The binder covers a surface of short strands and loops where a tryptophan and several valines lie among mostly acidic side chains. This surface belongs to a SET domain-containing protein from Alphaproteobacteria, and the binder, a minibinder of 63 residues, meets it with its second and third helices.

Target sequence: MSWTDLDLVEVRAVAGESGVFARRDIAGGTVVGVFDGAAQVFDLAADGLVDWRGQDGSMSIHLRLTDGKLYAIMPQAGVEISGIDFINHSCKANCRADAGVLVVETIRAIEAGEQLTINYHDMDLIKLGRPCWCEGIDDGQRCIL

Starting design: PRIPDLSDEELAEYIEAAARGEPDEELLRRLESAAVKSDDPRVRAAFREYASAFLEKFREEQQ

Folding the sequences together gives this model.
């Protein structure tokens, strides 16, 4: 189960989507959460795509790609996702999470009520080829995750 | 005592002591597993500081 600093952040629903929001002002360089889950290994299919074996690849956190295998963290069976797991993407994110580390840190001061975001490209070793939902928030350009 | 058996006070003290040493990924994961079960403010603050120290070390090693 991921760790979340619930003194600093909370999950809120906005327009039918859940996100992680600041409860108070947060200085840059502050750890707000640590991702965790079930470590799994996936093979690349013959077409170069990941064989997710019926799992939702968009929920993966990539650890390492080596020898044609993706090592990733997936949601644990029977454990409800919570807290930091709801963090959304922005191309102009205010938090950083690096592939292989799983620690989420603010990279600038964040005001109370502001949504926390990471750039999913910093975590992904394999692009999923899906459209980004980051419409017009950052610069109006569509990105591909 | 093993990490899963510590009280909140013992866990906070253990994490604080660990933060004075060398951070490592295996210990981070074990401490995190215990910290997610606690609502204690001291445990929360201690783990945040340990994770911050680990992140700083990781990034220095990437240079």
């Amino acid at each position: 189960m991921s760790w979340t600093d619930l003194d600093l952040v909370e999950v809120r629903a906005v327009a039918g989507e859940s996100g992680v929001f600041a409860r108070r002002d947060i200085a840059g360089g502050t750890v707000v959460g640590v991702f965790d889950g079930a470590a799994q290994v996936f093979d690349l299919a013959a077409d170069g795509l990941v064989d997710w074996r019926g799992q939702d690849g968009s929920m993966s956190i990539h650890l390492r790609l080596t020898d044609g295998k993706l090592y990733a963290i997936m949601p644990q069976a029977g454990v409800e996702i919570s807290g930091i797991d709801f963090i959304n993407h922005s191309c102009k994110a205010n938090c950083r999470a690096d592939a292989g580390v799983l620690v989420v840190e603010t990279i600038r001061a964040i005001e109370a009520g502001e949504q926390l975001t990471i750039n999913y490209h910093d975590m992904d070793l394999i692009k999923l080829g899906r459209p980004c939902w980051c419409e017009g928030i950052d610069d109006g350009q569509r990105c591909i995750l | 005592p093993r990490i899963p058996d510590l009280s909140d006070e013992e866990l906070a003290e253990y994490i604080e002591a660990a933060a004075r040493g060398e951070p490592d990924e295996e210990l981070l994961r074990r401490l995190e597993s215990a910290a997610v079960k606690s609502d204690d403010p001291r445990v929360r603050a201690a783990f945040r500081e340990y994770a911050s120290a680990f992140l700083e070390k990781f990034r220095e090693e990437q240079q």

All structures and effects on binding described here are computed predictions, not laboratory measurements.

The first candidate carries F47L, which sharply reduces predicted binding. In the starting design, which serves as the working design until a candidate betters it, Phe47 on helix 3 rests against the target's Trp3 and Val34. Leucine is still hydrophobic, yet no reliable complex emerges, suggesting that this patch needs the broad face of a ring.

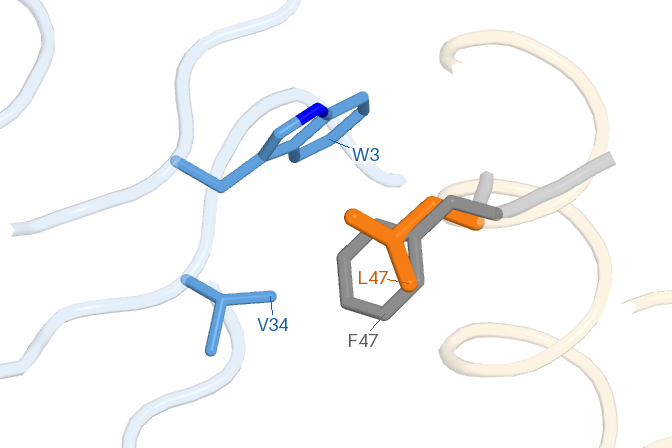
F47L is overlaid on the earlier pose, with the old side chain in gray, the new one in orange and target Trp3 and Val34 in blue. Dashes in these pictures mark polar contacts in a single prediction; some don't hold up in repeat predictions, and the text doesn't count them.

In the presence of L55P, modelled binding appears greatly diminished. The binder's Leu55, on helix 3, lies against Val103 and Glu105 in a target strand. Proline has less reach and lacks a backbone amide hydrogen, so it probably both gives up that packing and distorts the helix.

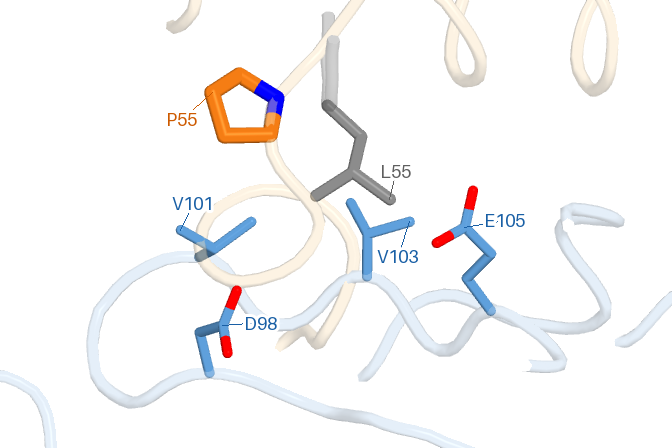
L55P is overlaid on the earlier pose beside target Val103 and Glu105.

For V36M with R48K, the predicted outcome is a large loss of affinity. The binder's Val36, on helix 2, touches the target's Met1 and Trp3, while Arg48 on helix 3 forms a salt bridge with target Asp5. Methionine may crowd its site, or lysine may pair less well with the aspartate, but the effects cannot be separated.

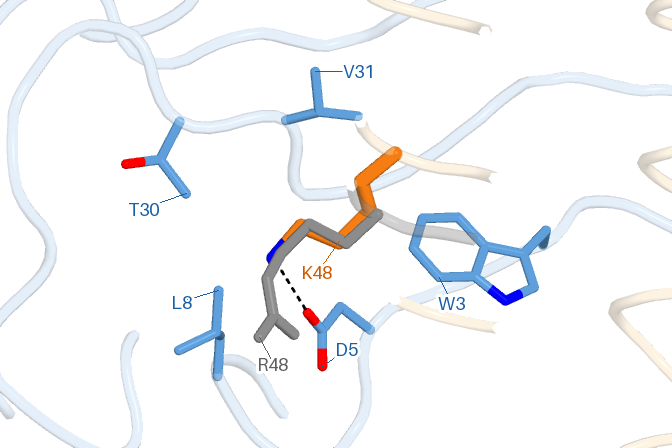
R48K is shown with target Asp5, Leu8 and Val31.

Swapping in R48K and F58N is expected to leave a much weaker binder. Besides altering the partner of target Asp5, this replaces the helix 3 ring that covers target Val101 with a small polar amide. R48K is common to this candidate and the previous one, although its companions could account for both losses.

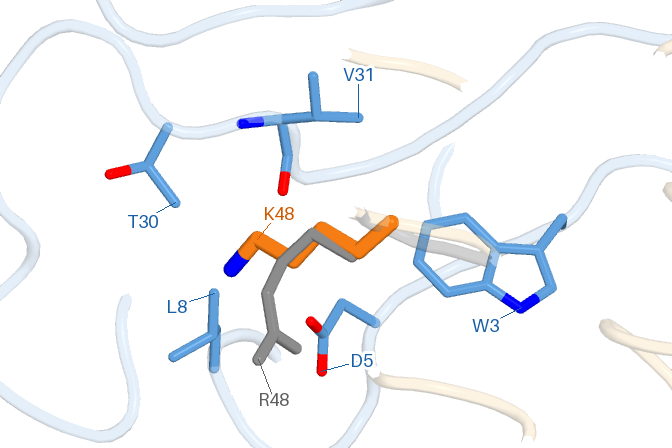
R48K is overlaid on the earlier pose near target Trp3, Asp5 and Leu8.

After L55M, predicted binding moves upward relative to the working design. Methionine keeps leucine's contacts with the target's Val103 and Glu105 and extends to Asp98 and Val101, so its longer, flexible chain seems to fit this surface more fully. Elsewhere, binder Glu32 gains a hydrogen bond to the backbone of target Trp3, while binder Arg59 loses its salt bridge to target Asp98. This candidate becomes the working design.

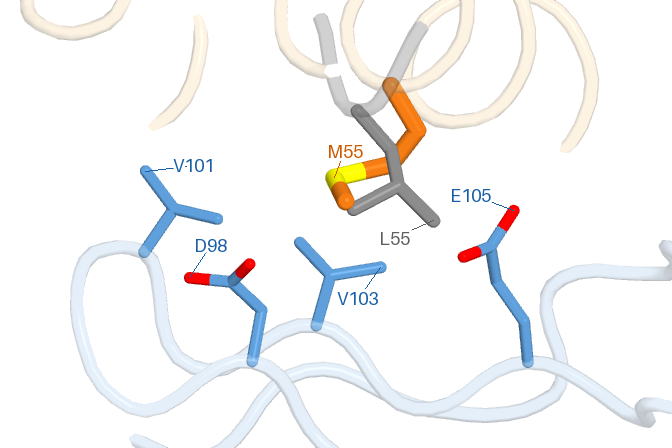
L55M is shown among target Asp98, Val101, Val103 and Glu105.

What R44K does is cut predicted binding severely. Arg44, on the binder's helix 3, leans on the target's Trp3 and Asp7 and forms a salt bridge with the latter. Lysine preserves the charge, so the loss points to arginine's reach and its flat guanidinium group, which can lie against a ring while pairing with a carboxylate.

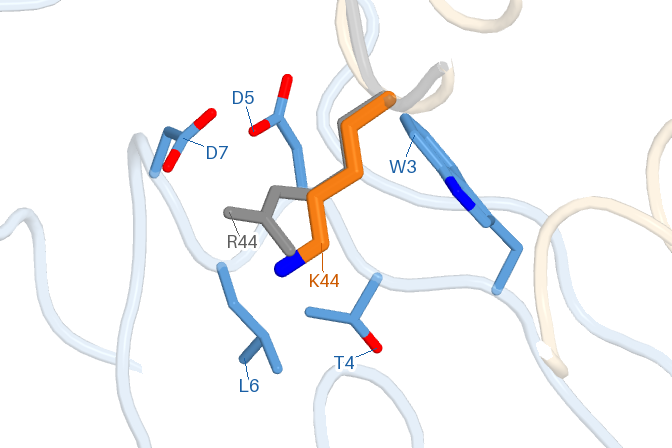
R44K is overlaid on the earlier pose beside target Trp3 and Asp7.

With P41D and A51L present, computed binding appears much reduced. On the binder's helix 3, Pro41 only grazes target Asp7, and Ala51 sits against target Val31. The new aspartate may be repelled by Asp7, and leucine may be too large for the space a methyl group fills. Either could be responsible.

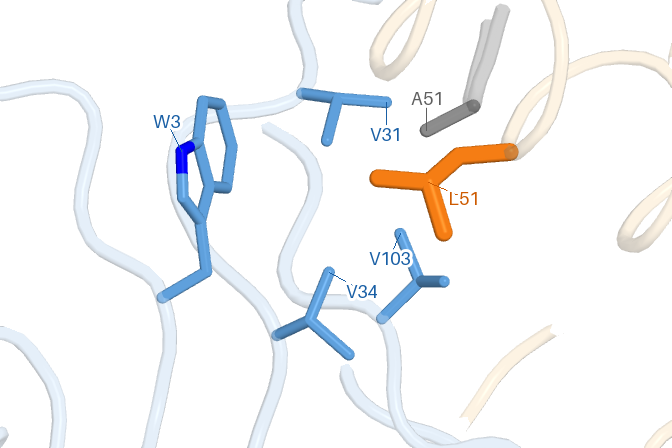
A51L is shown with target Trp3, Val31, Val34 and Val103.

For F58K with R59K, the prediction is a steep fall in affinity. The binder's Phe58 contacts target Asp98 and Val101, and its neighbour Arg59 pairs with target Glu105. Lysines might seem suited to these acids, but one removes an aromatic cover from the valine and the other shortens the salt bridge partner. Their separate costs are unknown.

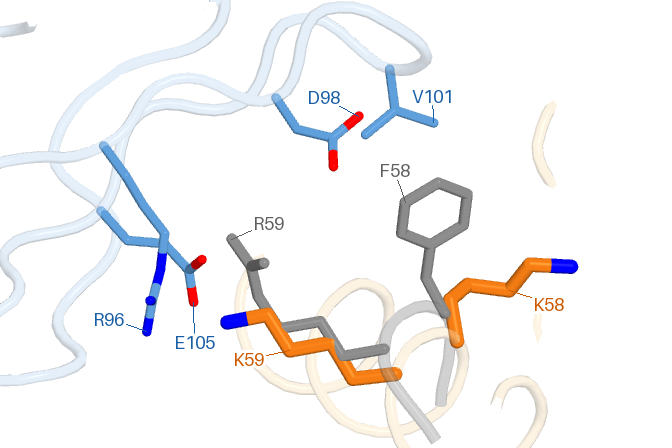
F58K and R59K are overlaid on the earlier pose near target Arg96, Asp98, Val101 and Glu105.

Introducing E32I and V36Y leaves a far weaker binder in the model. The binder's Glu32 lies close to the like charge of target Asp36, but it also packs against the target's Trp3 and Val34 and accepts a hydrogen bond from the Trp3 backbone. Isoleucine would remove that bond along with the repulsion, while tyrosine may be too bulky beside target Met1 and Trp3.

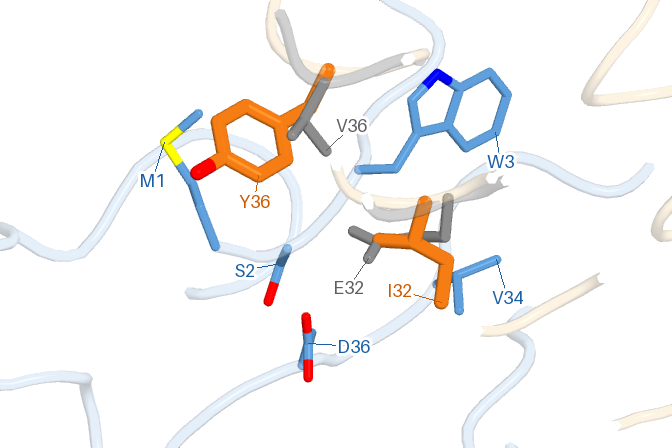
E32I and V36Y are overlaid on the earlier pose by target Met1, Trp3, Val34 and Asp36.

After R29M and R48A, modelled binding moves sharply downward. Arg29, on the binder's helix 2, hydrogen bonds to the backbone of target Val101. Binder Arg48 lies along the target's Leu8 and Val31 and pairs with Asp5. Neither replacement can supply these polar interactions, a plausible reason why the candidate finds no dependable position on the target.

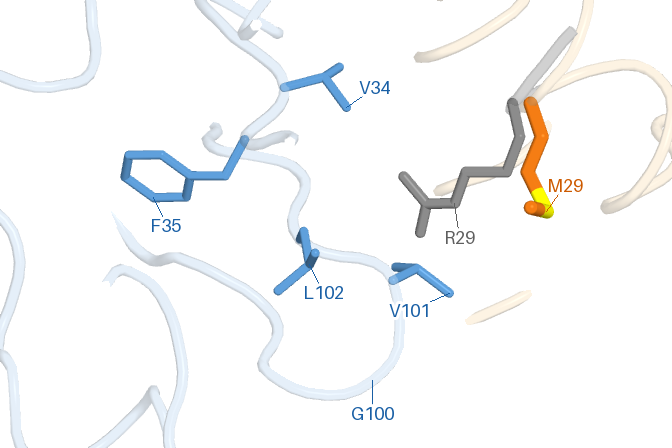
R29M is overlaid on the earlier pose near target Phe35 and Val101.

What F47L does, now alongside Met55, is again reduce predicted binding greatly. Binder Phe47 still rests on target Trp3 and Val34 in the working design, and wider packing further along the helix apparently cannot make up for the missing ring.

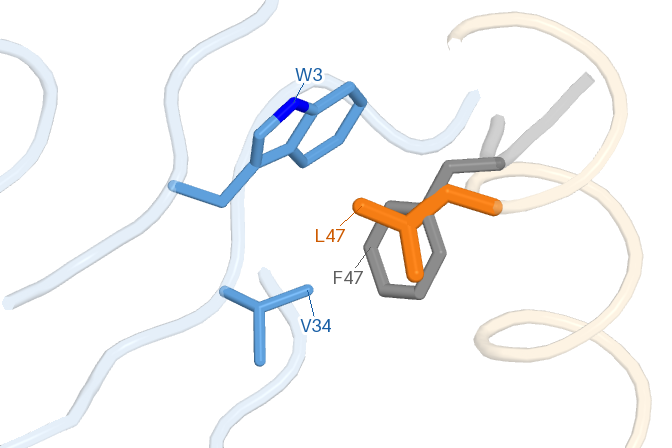
F47L is shown against target Trp3 and Val34.

In the presence of R59D, predicted binding appears heavily diminished. Binder Arg59 sits near the like charge of target Arg96, so an acid could in principle find a partner there. However, the reversal forfeits the salt bridge to target Glu105 and puts a short carboxylate near that glutamate, which probably outweighs any relief.

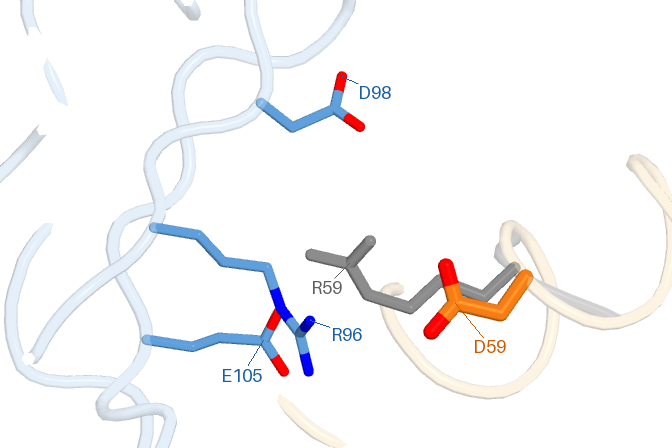
R59D is overlaid on the earlier pose beside target Arg96, Asp98 and Glu105.

For A35D with R44H, the computed outcome is a large loss of affinity. Ala35, on the binder's helix 2, merely brushes target Trp3, and aspartate would bring more negative charge toward an acidic surface. Histidine, short and mostly neutral, is unlikely to maintain the salt bridge from position 44 to target Asp7. This agrees with the result for R44K, though either mutation could contribute here.

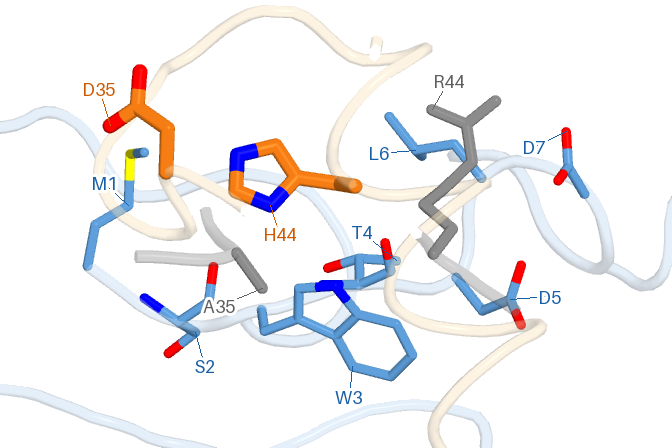
A35D and R44H are overlaid on the earlier pose near target Trp3, Asp5 and Asp7.

Swapping in M55N is predicted to leave a much poorer binder. The binder's Met55 spans target Asp98, Val101, Val103 and Glu105. Asparagine is shorter and polar, and presumably cannot cover the valines as methionine does, or as leucine does in part. The working design keeps Met55.

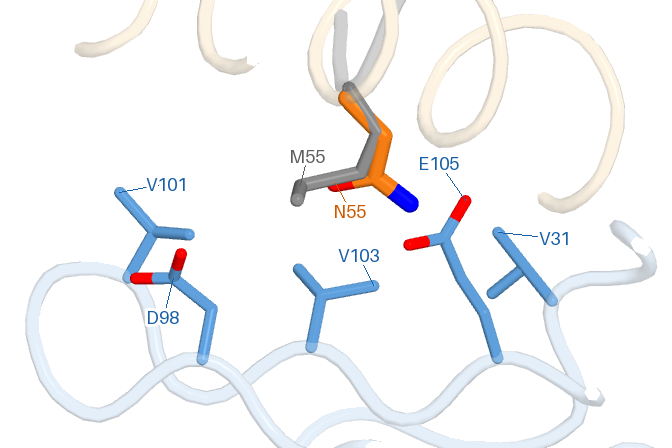
M55N is overlaid on the earlier pose among target Asp98, Val101, Val103 and Glu105.

After L28F and V36S, computed binding moves upward. On helix 2, binder Leu28 scarcely reaches target Val103, whereas phenylalanine settles against both Val103 and Val34. Binder Ser36 retains valine's contacts with target Met1 and Trp3 and adds a hydrogen bond to the Met1 backbone. Fuller packing and the new bond may both help, but neither mutation is tested alone.

The surrounding contacts also shift. Binder Arg29 gains a hydrogen bond to the backbone of target Phe35, binder Arg48 leaves target Val31 and gains a salt bridge to Asp7, and binder Phe58 loses touch with target Asp98. Both mutations enter the working design.

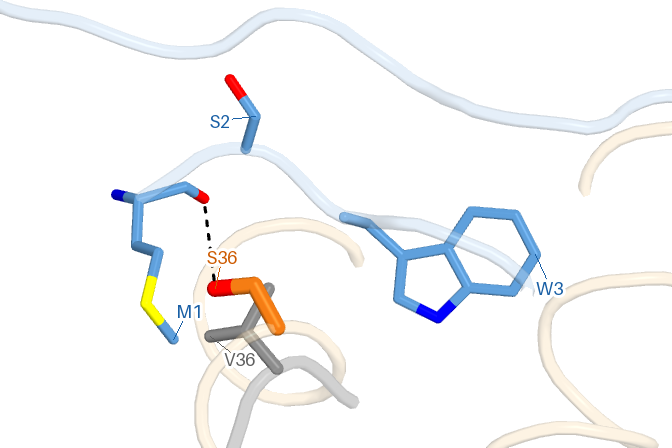
V36S is shown with target Met1, Ser2 and Trp3.

What A35I and R59K do together is lower predicted binding drastically. Isoleucine places a branched side chain where binder Ala35 only skims target Trp3, and lysine alters the partner of target Glu105. Crowding or a poorer salt bridge could explain the loss, but the candidate yields no trustworthy complex to distinguish them.

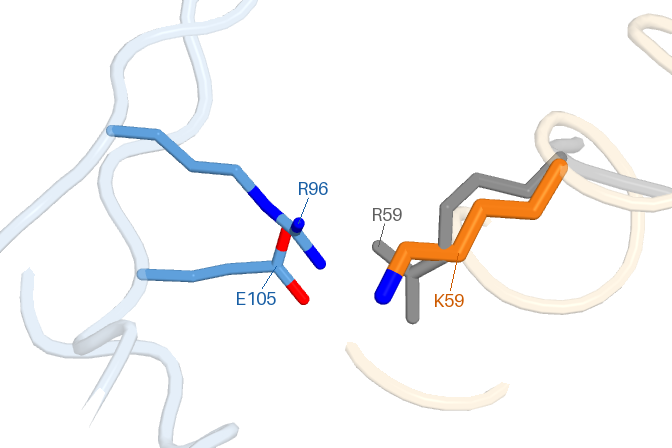
R59K is overlaid on the earlier pose beside target Arg96 and Glu105.

In the presence of F28W and R29F, modelled binding appears far weaker. Tryptophan may overfill the place binder Phe28 occupies against target Val34 and Val103. Phenylalanine, for its part, has no side-chain donor to replace the hydrogen bonds from binder Arg29 to the target backbone at Phe35 and Val101. Neither mutation is kept.

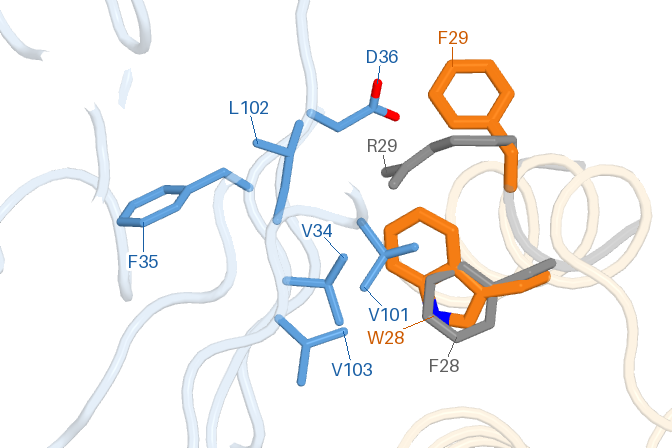
F28W and R29F are overlaid on the earlier pose near target Val34, Phe35, Val101 and Val103.

The best design overall carries L28F, V36S and L55M. It is predicted to bind far better than the starting design, and its interface is modelled with confidence.

Final design: PRIPDLSDEELAEYIEAAARGEPDEELFRRLESAASKSDDPRVRAAFREYASAFMEKFREEQQ

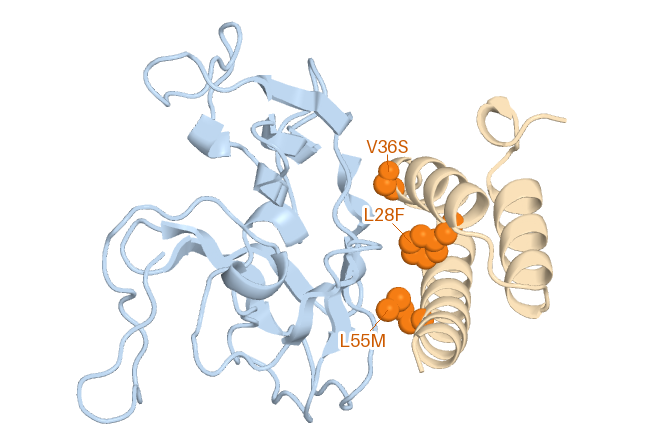
The final complex has the target in pale blue, the binder in pale orange and the side chains that differ from the start as orange spheres.

Against this target, the predictions favor a hydrophobic centre with closely matched side chains. The clearest preferences are for phenylalanine at binder position 47, over target Trp3 and Val34, and methionine at 55, across target Val101 and Val103. The binder's Phe54 and Phe58 add cover on Val101, and its small Ala51 meets target Val31. Phenylalanine at 28 and a small hydrogen-bonding serine at 36 are favored as a pair.

Around this centre, the predictions favor arginine at binder positions 44 and 59, facing target Asp7 and Glu105. The binder's Arg48, paired with target Asp5 and Asp7, and its Arg29 and Glu32, bonded to the target backbone, also seem worth keeping, although they are only ever mutated alongside another residue. The changes to avoid are leucine at 47, proline or a short polar residue at 55, lysine at 44 and an acid at 59. With less certainty, the same holds for added bulk at 35, 36 or 51 and for loss of the ring at 58.